# Fitting a helical minibinder to a fungal SCF ubiquitin ligase subunit

This site poses a problem of mixed chemistry. The target, a subunit of a fungal SCF E3 ubiquitin ligase, presents a long surface where hydrophobic side chains lie among amides and charges. The 85-residue minibinder has to cover the greasy parts without stranding polar groups away from water. All structures and binding effects here are predictions rather than measurements, and may be mistaken.

Target sequence: MSKVTLTSSDHEPFIVDKDVAERSVLIKNMLEDVGETDAPIPLPNVNSKVLQKVIKWCEHHRNDPPATAEDTLDDRKKNTEIEEWDAKFMEVDQETLFEIILAANYLDIKPLLDVGCKTVANMIKGKTPEEIRKTFNIVNDFTPEEEAQIKKENEWAEDR

Starting binder: NRYGRIRLRNIRKSLREIKEIIDYILEDYFSAVTGDPDFPFSYSRLYRHVSEETLFFFQNLKRHLERFFRRKLEEQERRLERFAQ

Each design made one binder mutation in the current lead and was compared with that lead.

## 1. R7Q

R7Q, in helix 1, gave a large predicted gain and became the current lead. The starting binder could not be placed reliably, so the arginine's contacts are unknown. The glutamine lay against target L26, M30 and Y106, hydrogen bonding to Y106 and the P42 backbone. A neutral amide probably suits this partly hydrophobic niche better than a long cation.

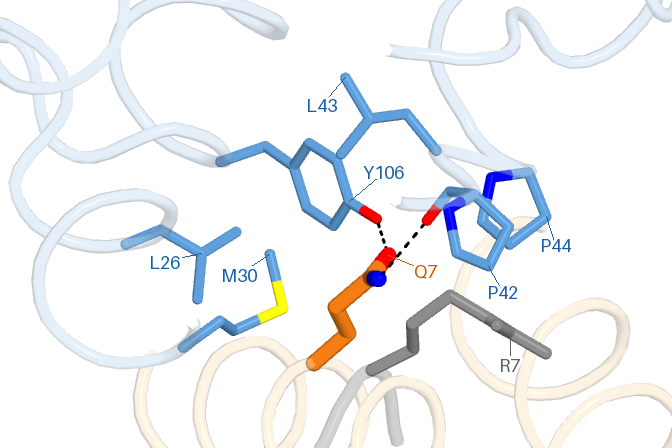
R7Q near target L26, M30, P42 and Y106, with the old side chain gray, the new one orange and target residues blue. Dashes in these pictures mark polar contacts in a single prediction; only those that persist from model to model count as bonds in the text.

## 2. N60T

N60T, in helix 3, was predicted to be tolerated but was not kept. Asparagine had hydrogen bonded to target N140 and rested on F142, whereas threonine only grazed I138 and F142. Binder L73 also met target L102. The hydrogen bond appeared dispensable in this background.

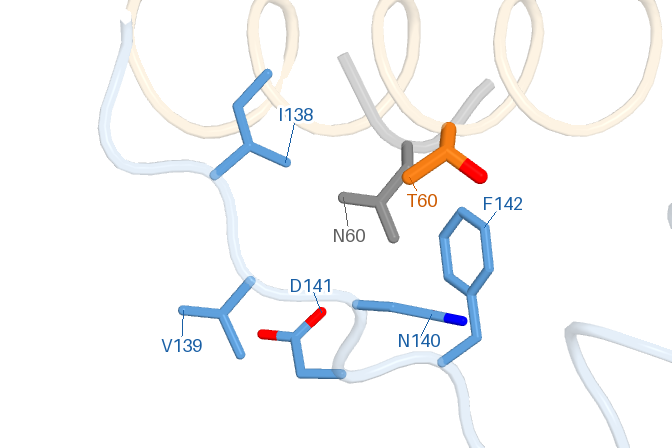
N60T beside target I138, N140 and F142.

## 3. L55F

The modelled interaction got stronger with L55F in helix 3, which was carried forward. Leucine had scarcely reached target N154, while phenylalanine packed against both I150 and N154. The larger ring plausibly bridged a gap to this target helix.

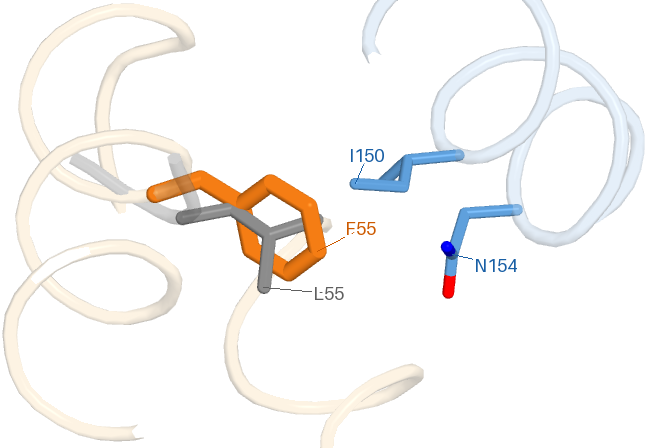
L55F with target I150 and N154.

## 4. R63W

R63W, in helix 3, left predicted affinity about level, so the current lead stood. Arginine had formed salt bridges with target D141 and E146 and a hydrogen bond to the D141 backbone. Tryptophan gave these up, kept F142 and added I150, while binder D28 met target T80. New packing may have offset the lost polar interactions.

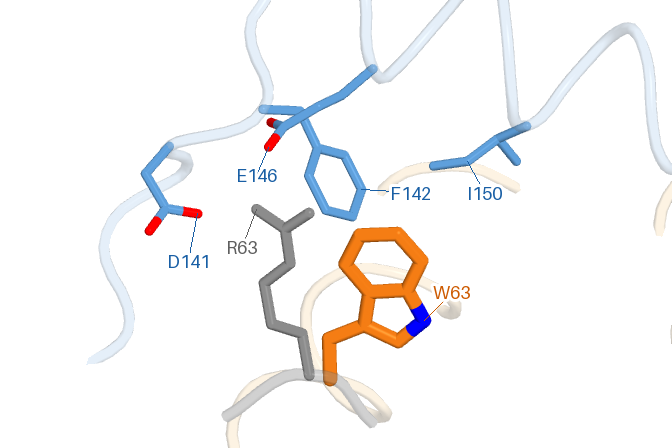
R63W among target D141, F142, E146 and I150.

## 5. H64F

Predicted binding was essentially unchanged by H64F in helix 3, and histidine stayed. Both rings leaned on target I138, so the extra hydrophobicity found no new partner.

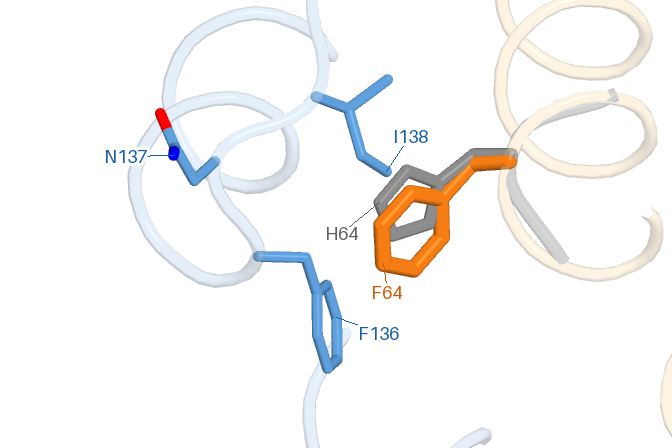
H64F near target F136, N137 and I138.

## 6. Y43F

Y43F, in helix 2, was predicted to be neutral and was set aside. Either ring only brushed target N154, suggesting that the hydroxyl contributed little. A new contact between binder R2 and target D33 brought no evident benefit.

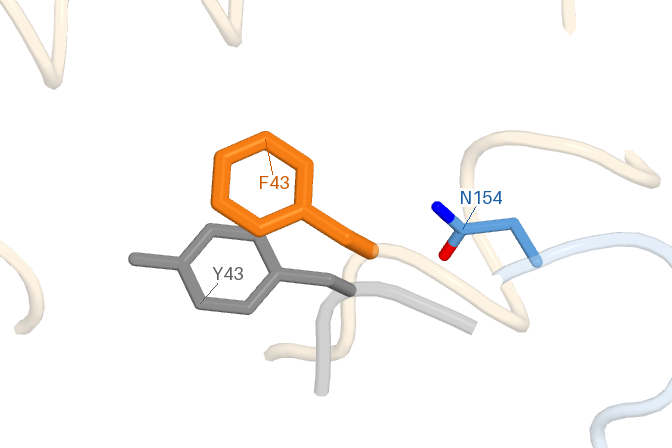
Y43F next to target N154.

## 7. Y24F

With Y24F in helix 1, the modelled interaction held steady, and tyrosine was retained. Removing the hydroxyl cost a hydrogen bond to target D114, but the ring still covered D114 and C117 and also reached target L73 and R76. Packing may matter more here than that bond.

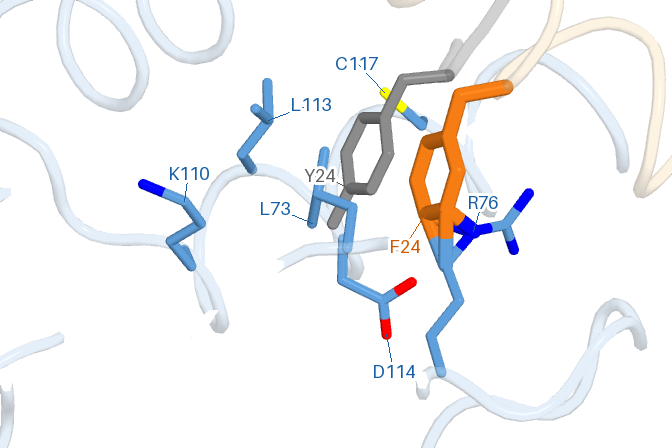
Y24F with target L73, R76, D114 and C117.

## 8. D28L

D28L, in helix 1, was predicted to improve binding and joined the current lead. Aspartate had contacted target A121, whereas leucine settled against C117 and K118. It can cover cysteine and the lysine's hydrocarbon stem without the cost of desolvating a carboxylate, a likely advantage.

Contacts also shifted elsewhere. Binder Q7, N10 and I21 gained packing with target L43, Y106 and N105, respectively, while binder F69 left target I101 and binder Q76 lost a backbone hydrogen bond to target N45.

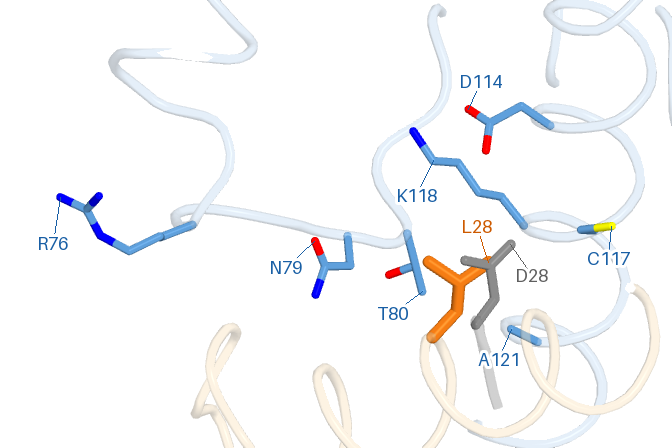
D28L near target C117, K118 and A121.

## 9. N10Q

Predicted affinity increased with N10Q in helix 1, and the mutation was kept. Both amides sat against target L26 and Y106 and hydrogen bonded to the Y106 backbone, while binder Q7 lost its contact with target L43. The contacts do not explain the gain, although an extra methylene might ease the bonding geometry.

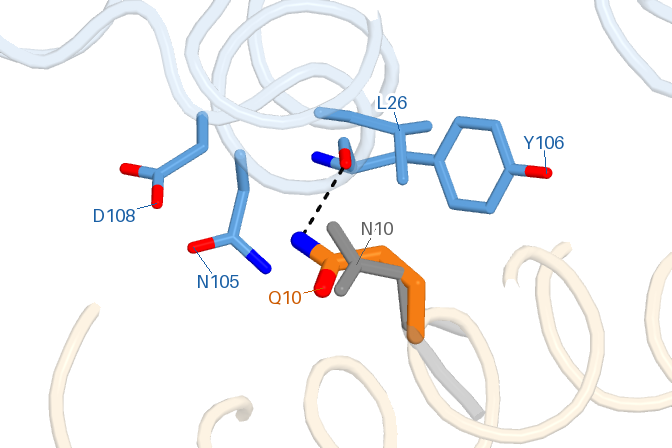
N10Q beside target L26, N105 and Y106.

## 10. Y3W

Y3W, early in helix 1, produced neither a predicted gain nor a loss and was not adopted. Tryptophan preserved tyrosine's packing with target M30, V34, I41 and P42, adding T37 and a hydrogen bond to the M30 backbone. Binder R2, however, lost target V34. Tyrosine may already cover this patch adequately.

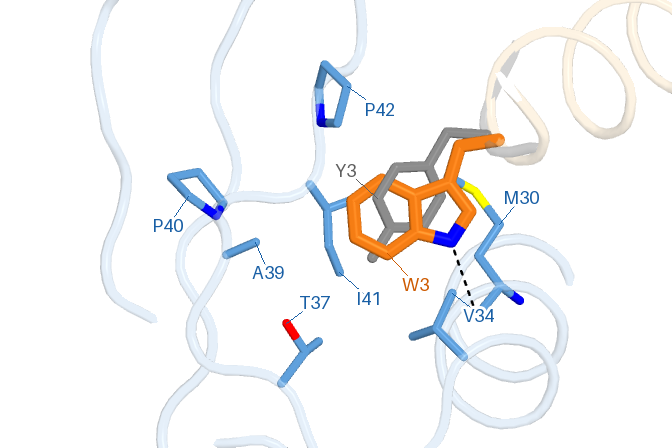
Y3W among target M30, V34, T37, I41 and P42.

## 11. Y24V

Y24V, in helix 1, was predicted to impair binding and was discarded. Valine kept the contact with target C117 but lost both the packing and the hydrogen bond with D114. Since phenylalanine had managed without that bond, shorter reach or valine's poorer helix propensity is the likelier cause.

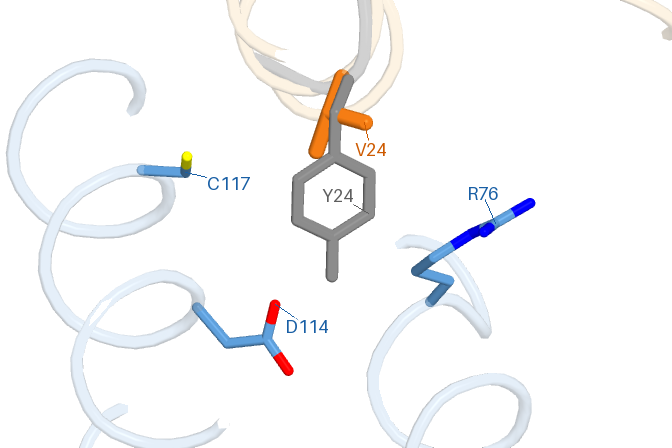
Y24V with target R76, D114 and C117.

## 12. F56N

F56N, in helix 3, was predicted to be tolerated, leaving the current lead in place. Phenylalanine had spanned target F142, E147, I150 and K151, and asparagine retained only F142. Binder Y47 also lost packing with target N154, and binder E52 lost its packing and salt bridge with target K151. Why these losses cost so little is unclear from the contacts.

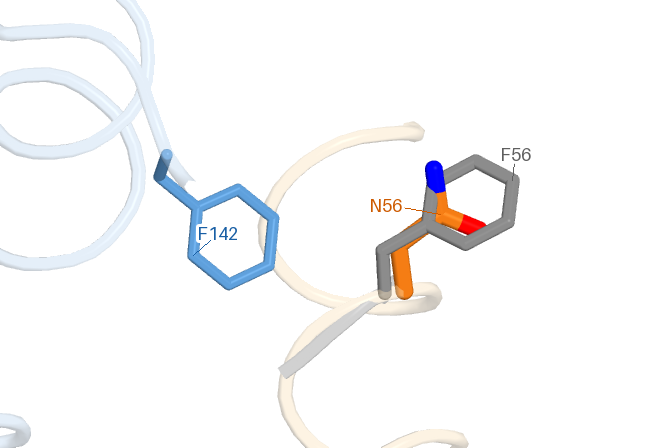
F56N near target F142, with the old binder laid onto the new pose.

## 13. F57A

F57A, in helix 3, was predicted to be advantageous and entered the current lead. Alanine touched the same target residues as the ring had: P129, I132 and R133. Binder A32, E53 and F58 gained contacts with target K125, P129 and I124, respectively, although binder L61 lost target I138 and binder H64 lost a hydrogen bond to the target F136 backbone. The smaller side chain may have let its neighbours seat more closely.

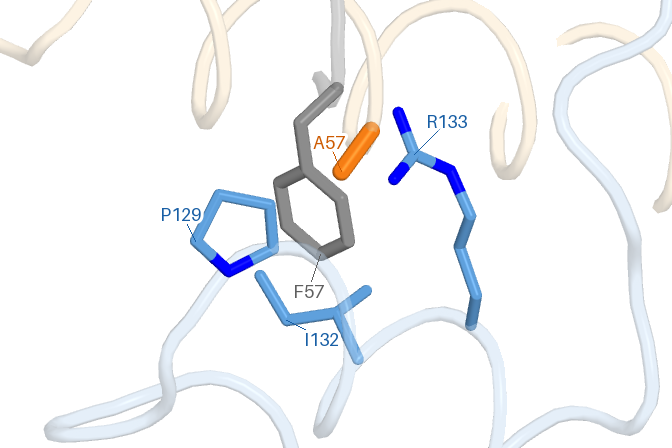
F57A against target P129, I132 and R133.

## 14. L73F

The modelled interaction was about as strong with L73F in helix 3, so leucine remained. Both side chains rested on target L102. Elsewhere, binder Q10 gained a hydrogen bond to the target N105 backbone, and binder Y24 and R79 gained packing with target D114 and P44. Binder K72 lost its salt bridges to target E95 and E99, and binder S44 its backbone bond to target N154. These changes may have cancelled out.

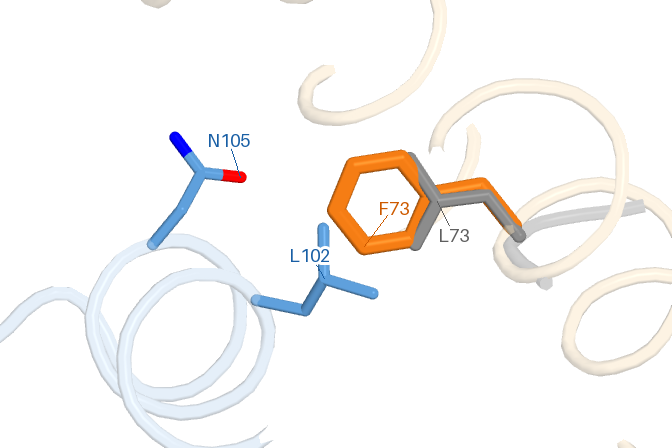
L73F beside target L102 and N105.

## 15. Y24M

Y24M, in helix 1, made little difference to predicted binding and was not carried forward. Methionine lacked tyrosine's hydrogen bond to target D114 but kept C117 and reached L113. Taken with the phenylalanine and valine designs, this suggests that the position needs a reasonably long side chain, aromatic or not.

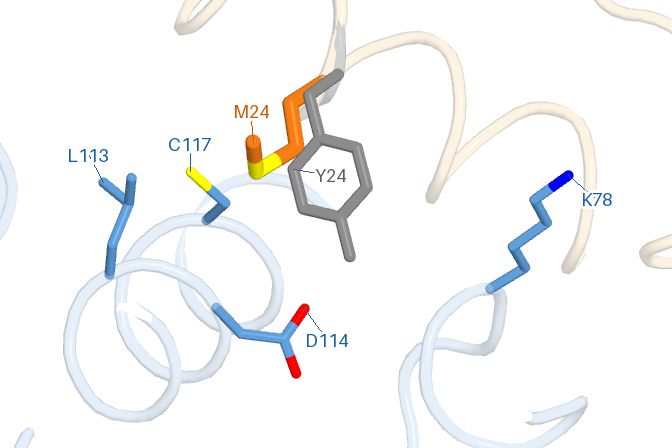
Y24M with target L113, D114 and C117.

## 16. A32F

Predicted affinity stayed similar with A32F in helix 1, and alanine was retained. Both residues contacted target K125, so the added bulk engaged nothing new, while binder F56 lost target K151.

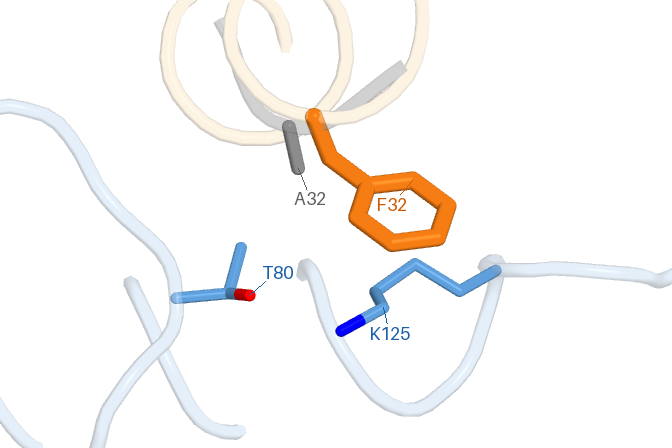
A32F near target T80 and K125.

## 17. E17K

The helix 1 charge reversal E17K was predicted to be tolerated but did not replace the current lead. Glutamate's hydrogen bond to target N105 disappeared, and lysine sat near the similarly charged target K110. Possibly in compensation, binder K13 formed a salt bridge with target D108 and binder I21 met target L113. Binder S14 switched to a backbone hydrogen bond with target N105, while binder F55 and F56 lost target I150 and K151, respectively.

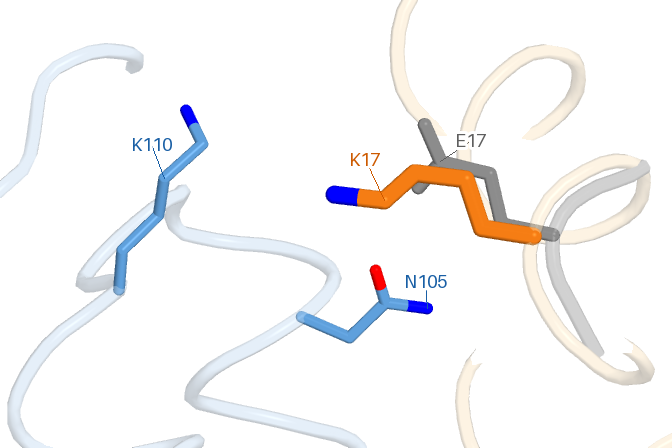
E17K beside target N105 and K110.

## What this target wants from a binder

The best design overall was design 13, carrying R7Q+N10Q+D28L+L55F+F57A, with a large predicted gain over the start.

Final binder: NRYGRIQLRQIRKSLREIKEIIDYILELYFSAVTGDPDFPFSYSRLYRHVSEETFFAFQNLKRHLERFFRRKLEEQERRLERFAQ

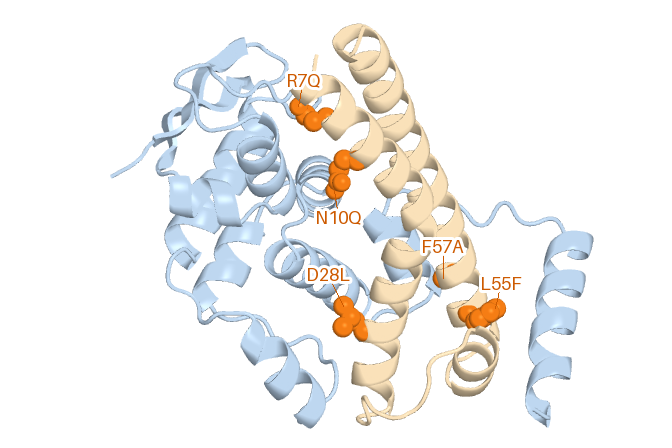
The final complex, with the target pale blue, the binder pale orange and side chains that differ from the start as orange spheres.

On binder helix 1, the predictions favor glutamines at positions 7 and 10, combining packing and hydrogen bonding around target Y106. Near target C117, they favor leucine over aspartate at 28 and a sizeable side chain at 24, whether tyrosine, phenylalanine or methionine. Either tyrosine or tryptophan at 3 covers the patch around target M30.

On helix 3, they favor phenylalanine at 55 to reach target I150 and N154, but small alanine at 57 against target P129, I132 and R133. Binder F58 and L61 also pack around target I124, and binder L65, F68 and F69 around target F98, though none of these was varied.

The modelled results argue against arginine at 7, valine at 24 and a bulky ring at 57. Larger or more hydrophobic rings at 3, 32, 63, 64 and 73 offered no predicted benefit, so side chain size is best matched to each local patch.